# Fitting a helical minibinder to the loops of a thioredoxin family protein

The site on this Actinomycetes thioredoxin family protein posed a mixed chemical problem. Its loops set nonpolar proline, leucine and cysteine side chains among acids and arginines, so a binder had to cover greasy surface while accommodating charges of both signs.

Target sequence: MDVELLVIAECPHTAAALELLRQALAELGVPGQPVRTTIITDDARARERDFPGSPTFLIDGVDPFGQPSQPAALACRLYDTPAGRRPIPDATRLRDALSAARRAHR

Starting 75-residue binder: SKEEEENRAIAEILKGIFLKMLEKNGDDLDKTWMQIVDLILETLPDEKQLILINEMWLFYREVKKIQRKIKKLNQ

In silico complex, binder last:
């Protein structure tokens, strides 16, 4: 399983996003799963990666929160969660996406 | 446009609030950022939320640059 976090430089949500991943991976019994953090530095890199904003989570190269027609942006991102719009995704949905990817590798 | 003028006016208000929050938070930019995002999400219409968050992100970056310059001058 490949887990990558895409952020803009100096994103204030980076630590919260990494902690969300750490907690989900620990709950799935794989606390040692490596997480790659990639900094998106300019609009060209954002378009190349189809980066919809910071933070973005890629599991096996797929954004589990991706929406059709979402434009690439060197900017902040909002997620729809049960608690409303938030700058970090719902923890249960992230864990479920990681769990599904883990099952596909078995 | 009228909508763009409203967004600029709201952004100026939010920048003032951000600076007051920053002072209360002892210059903790990340804490202050989280508070301003919460305020936007609680008080602004859905269609303005992302626009104003990104205006405030640009402002956050400028304030962060200023803080780094001040730290260098005090070395």
């Amino acid at each position: 399983m490949d887990v990558e976090l895409l952020v803009i430089a100096e994103c204030p949500h980076t630590a919260a996003a990494l902690e969300l991943l750490r907690q989900a991976l620990a709950e799935l019994g794989v606390p040692g799963q490596p997480v790659r953090t990639t900094i998106i530095t300019d609009d060209a890199r954002a378009r190349e990666r189809d980066f919809p904003g910071s933070p973005t989570f890629l599991i096996d190269g797929v954004d589990p929160f991706g929406q059709p027609s979402q434009p690439a942006a060197l900017a902040c991102r909002l997620y729809d969660t049960p608690a409303g719009r938030r700058p970090i995704p719902d923890a249960t949905r992230l864990r479920d996406a990681l769990s599904a990817a883990r099952r596909a590798h078995r | 446009s009228k909508e763009e003028e409203e967004n600029r006016a709201i952004a100026e208000i939010l920048k003032g609030i951000f600076l007051k929050m920053l002072e209360k938070n002892g210059d903790d930019l990340d804490k202050t950022w989280m508070q301003i995002v919460d305020l936007i999400l609680e008080t602004l219409p859905d269609e303005k939320q992302l626009i104003l968050i990104n205006e405030m992100w640009l402002f956050y970056r400028e304030v962060k640059k200023i803080q780094r310059k001040i730290k260098k001058l005090n070395q």

All structures and binding effects here, however plausible, were computed rather than measured.

The binder faced the site with helices 2 and 3. Each candidate was made from the running best and compared with it. Edited positions always belong to the binder.

## The nonpolar contacts and their neighbors

The first candidate carried L41S and K64H, and was predicted to bind far more weakly than the starting design. Binder L41 had rested against target L78 and R85, and binder K64 against target E10. No reliable pose emerged. Serine offers little nonpolar surface and histidine is shorter than lysine and usually uncharged, so either could have been responsible.

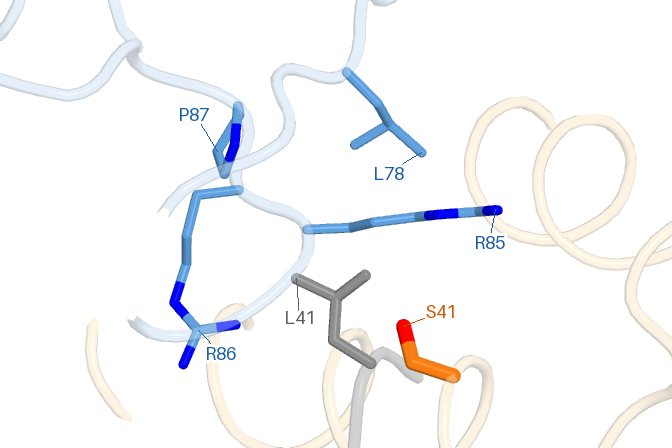
L41S near target L78, R85, R86 and P87, with the old side chain gray, the new one orange and target residues blue. Each close-up shows one of several predicted models, with close polar atoms joined by dashes; the description keeps to bonds found in a majority of the models.

For I53T, the model expected binding to hold. Isoleucine on helix 3 had packed against target C76 and L78, which the smaller threonine only grazed. That packing apparently contributed little, and the starting design remained the running best.

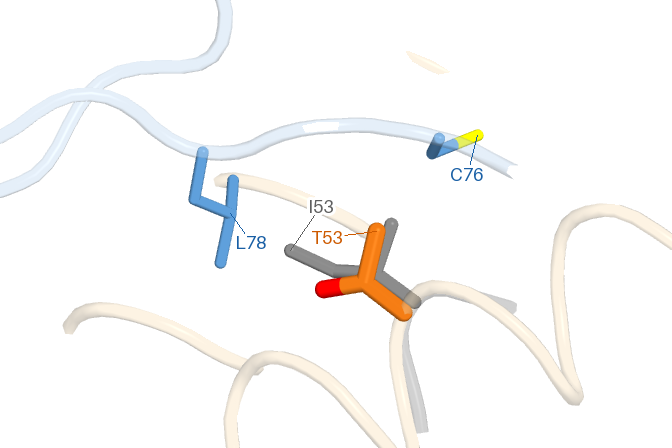
I53T beside target C76 and L78.

The predicted outcome for D30I with L41A was a large loss, with no trustworthy pose. Binder D30 had only brushed target P12, whereas alanine lacks the reach that had let L41 cover target L78 and R85. Both candidates that shortened L41 fared badly, suggesting that its bulk mattered, though neither isolated it.

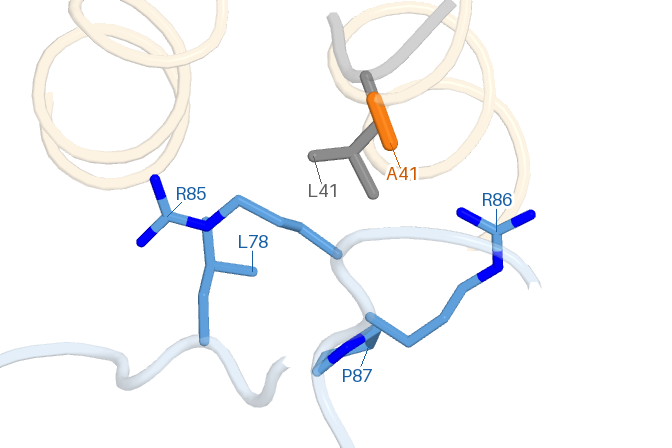
L41A with target L78, R85, R86 and P87.

As a result of W33Y and L50I, predicted affinity was lost. Binder W33 had lain against target P12, H13 and C76 and hydrogen-bonded to H13, while binder L50 met target L78. Tyrosine has a smaller ring system and isoleucine branches nearer the backbone. Either might have spoiled the fit, but the pose was too uncertain to tell.

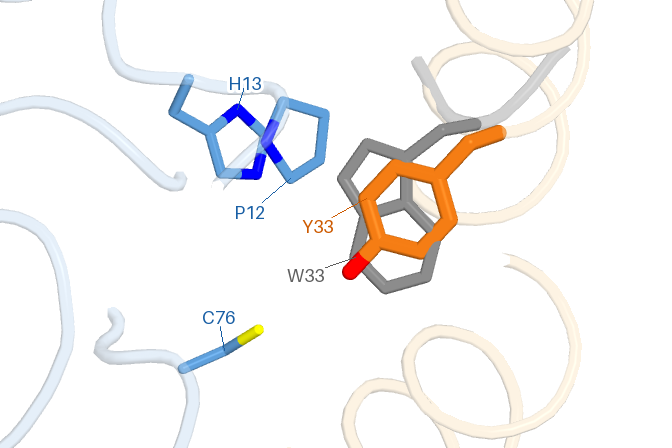
W33Y with target P12, H13 and C76.

## The charged edges and the surface between

The candidate with D46E was predicted to bind about as strongly as the running best and was not kept. Glutamate, like aspartate, leaned on target R85 and preserved a backbone hydrogen bond with it. Lengthening the acid added no new interaction.

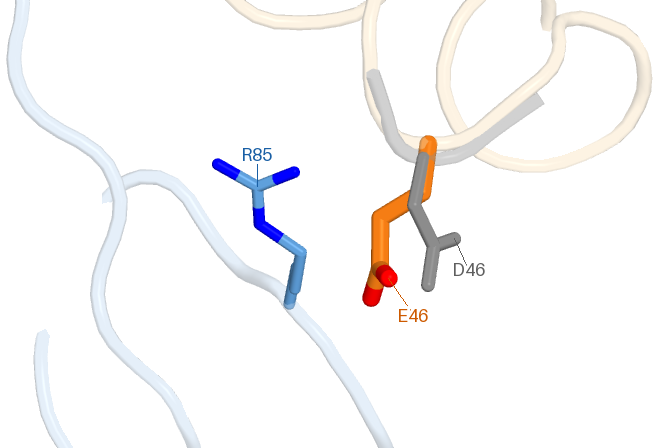
D46E beside target R85.

For K64R, the model again expected binding to hold. Lysine had lain against target E10, and arginine added a salt bridge and a hydrogen bond to that residue's backbone. These contacts brought no clear benefit, perhaps because lysine already supplied a positive charge there, and K64 stayed.

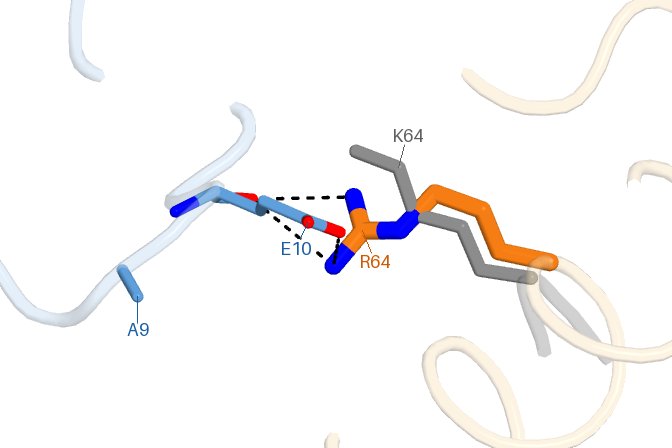
K64R near target A9 and E10.

The computed outcome for D30G with L50G was a large loss, and the complex could not be modelled with confidence. Glycine removed the binder leucine that had covered target L78, along with the aspartate that skimmed target P12. It also tends to destabilize helices, so both packing and fold may have suffered.

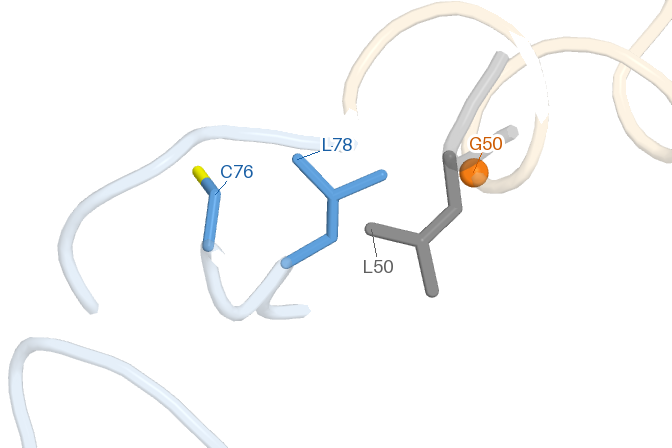
L50G with target C76 and L78.

With M34T and V37Y, predicted affinity fell steeply. On helix 2, M34 had contacted target H13 and V37 target P87. Threonine might have fallen short, or tyrosine might have crowded the proline, but no dependable pose was available to distinguish these possibilities.

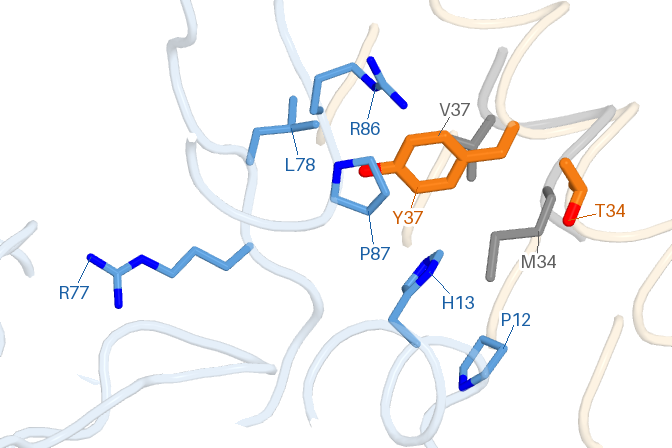
V37Y and M34T with target P12, H13, R77, L78, R86 and P87.

The D46R candidate was predicted to bind more strongly and became the running best. Arginine retained the packing and backbone hydrogen bond with target R85 and added a salt bridge to target D80. That bridge, which neither acid could form, probably outweighed the cost of placing a positive charge near R85.

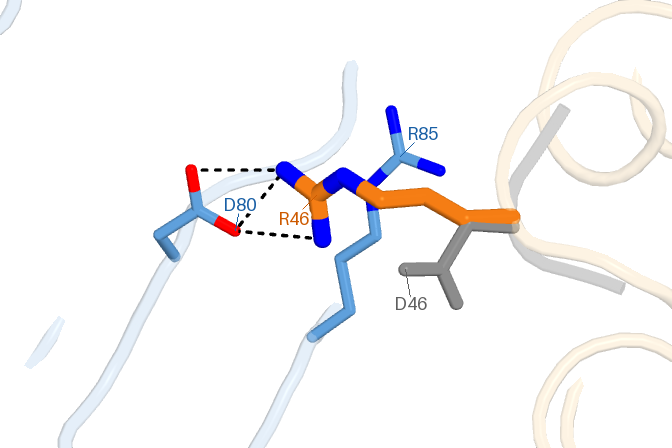
D46R with target D80 and R85.

For Q49K with K64E, the model expected binding to fall sharply and found no convincing pose. In the running best, binder Q49 hydrogen-bonded to target R85 and binder K64 formed a salt bridge with target E10. Each edit put a like charge beside a former partner, making repulsion plausible at both sites.

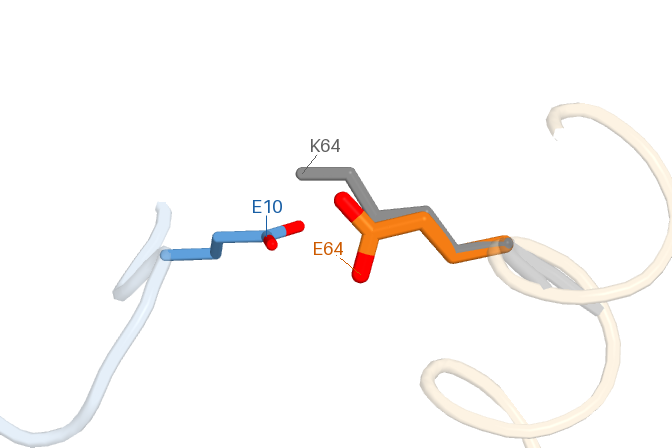
K64E, laid onto the earlier design's pose, beside target E10.

The predicted outcome for Q49R with I53L was a large loss, again without a reliable pose. Arginine could not accept a hydrogen bond from target R85 as glutamine could, and leucine reshaped the contact with target C76 and L78. Since position 53 had tolerated threonine, the positive charge at 49 was the likelier cause, though it was never tested alone.

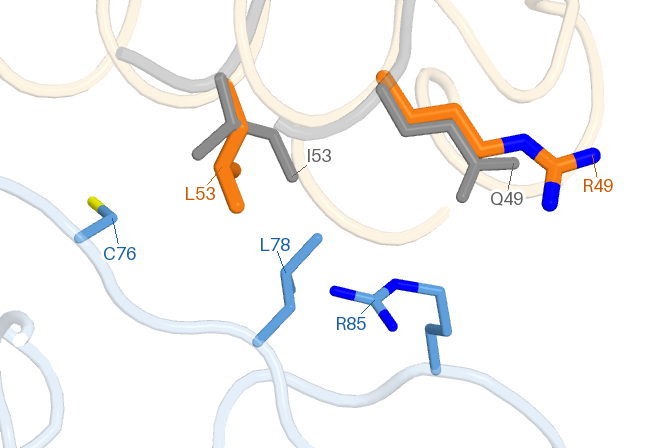
I53L and Q49R with target C76, L78 and R85.

## Around the target's cysteines

As a result of W33F, predicted affinity dropped. Phenylalanine packed against target P12 and H13 but gave up the contact with C76 and, lacking the indole NH, the hydrogen bond to H13. Elsewhere, binder D30 settled against P12 and binder K64 lost its salt bridge to target E10. An aromatic ring alone was apparently no substitute for tryptophan.

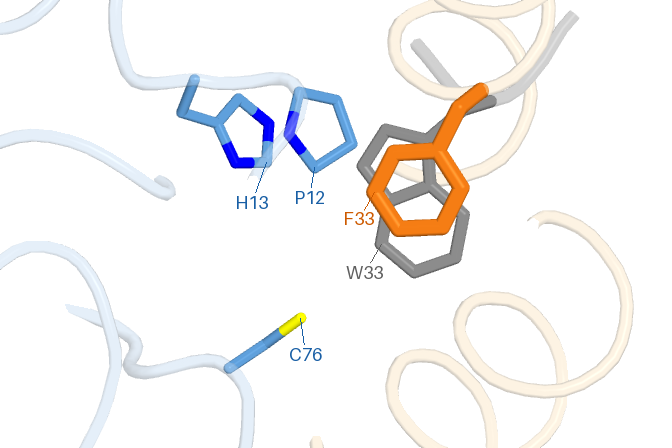
W33F with target P12, H13 and C76.

The candidate combining D30E and I53Y was predicted to bind more strongly and became the running best. Tyrosine kept the packing on target C76 and L78 and added a hydrogen bond to target H13, while binder W33 lost touch with C76. Binder E30 made no lasting contact, where aspartate had grazed target P12. The new hydrogen bond was an attractive explanation, but the two edits were not separated.

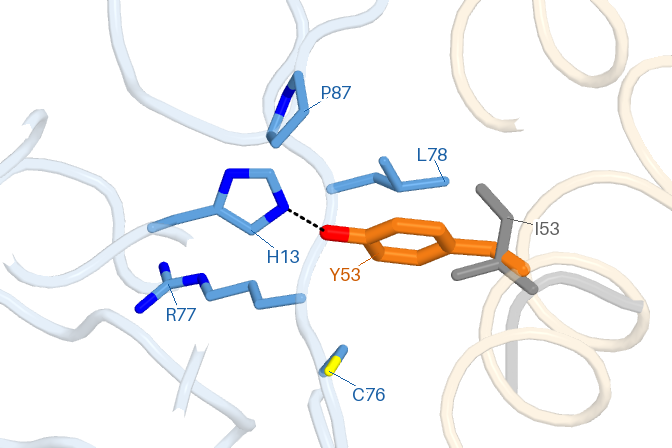
I53Y with target H13, C76, R77, L78 and P87.

For R46D with N54E, the model expected a steep fall in binding. Aspartate kept the backbone hydrogen bond with target R85 but lost the packing there and the bridge to target D80. Binder Q49 also let go of R85. Glutamate at 54 still touched target C76 but no longer hydrogen-bonded to its backbone, plausibly because it lacked asparagine's amide donor.

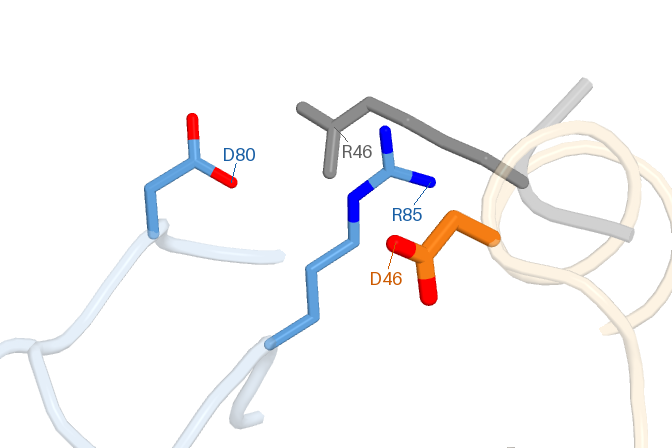
R46D with target D80 and R85.

The predicted outcome for R46D with W57Y was a loss. The same contacts with target D80 and R85 disappeared, including that of binder Q49. Tyrosine preserved tryptophan's packing on target I8, P12 and C76 and added a hydrogen bond to the backbone of target A9. The reversal at 46 may therefore have explained this decline, with N54E deepening the previous one.

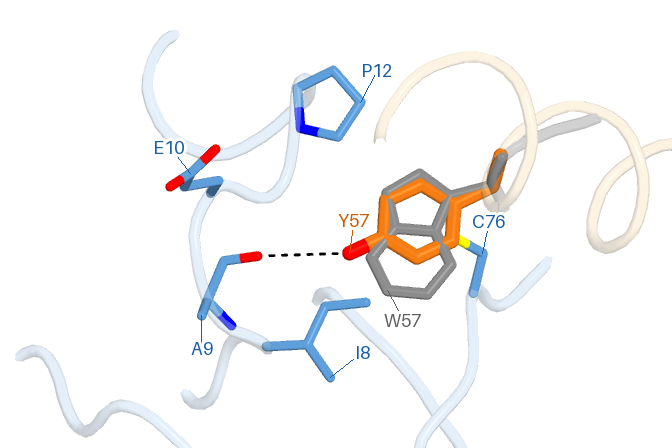
W57Y with target I8, A9, E10, P12 and C76.

As a result of W57H and R61V, predicted affinity was gained, and both edits were kept. Histidine gave up target I8 but stayed on P12 and C76, packed against target E10 and hydrogen-bonded to its backbone. Binder V61 also packed on E10, where arginine had found no steady partner. Either edit, or both, could have helped by enclosing that part of the loop.

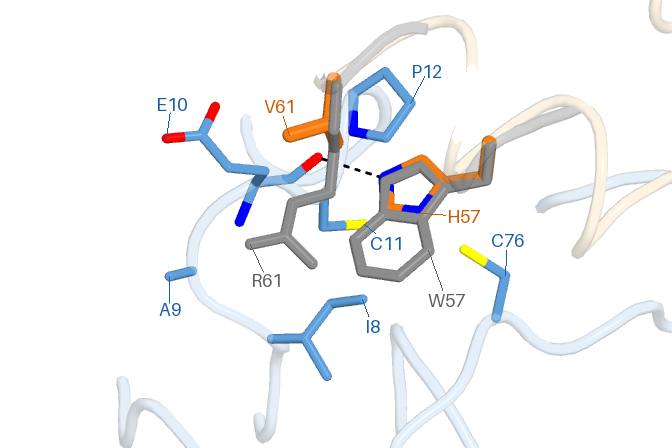
W57H and R61V with target I8, A9, E10, C11, P12 and C76.

## The whole interface

This last candidate was the best overall, carrying D30E, D46R, I53Y, W57H and R61V. Its interface was modelled with confidence, and it was predicted to bind far more strongly than the starting design.

Final sequence: SKEEEENRAIAEILKGIFLKMLEKNGDDLEKTWMQIVDLILETLPREKQLILYNEMHLFYVEVKKIQRKIKKLNQ

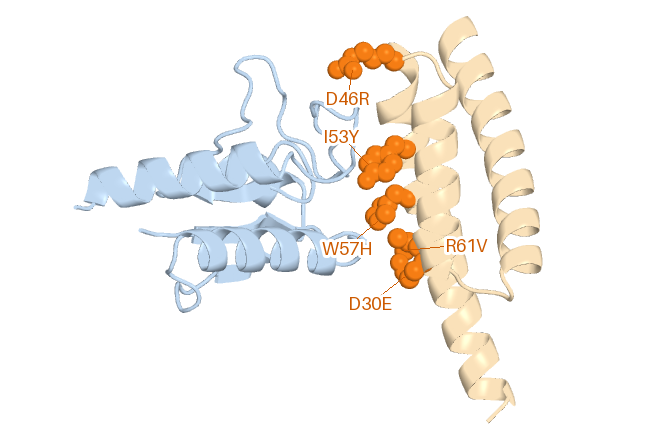
The final complex, with the target pale blue, the binder pale orange and side chains that differ from the start as orange spheres.

The predictions favored a nonpolar center with well-placed hydrogen bonds. In the best binder, W33 and Y53 hydrogen-bonded to target H13, M34 packed against it, and Y60 helped cover target P12. Leucines at 41 and 50 covered target L78, while binder N54 engaged the backbone of target C76.

At one edge, the predictions favored arginine at binder position 46 to reach target D80, with neutral Q49 beside target R85. At the other, they favored H57 and V61 together against target E10, flanked by the binder's positive K64 and R68.

They argued against replacing W33 with a smaller aromatic or returning position 46 to an acid. On the less certain evidence of paired edits, they also disfavored shrinking L41, L50 or M34, enlarging V37, placing a positive charge at 49, or placing an acid at 54 or 64.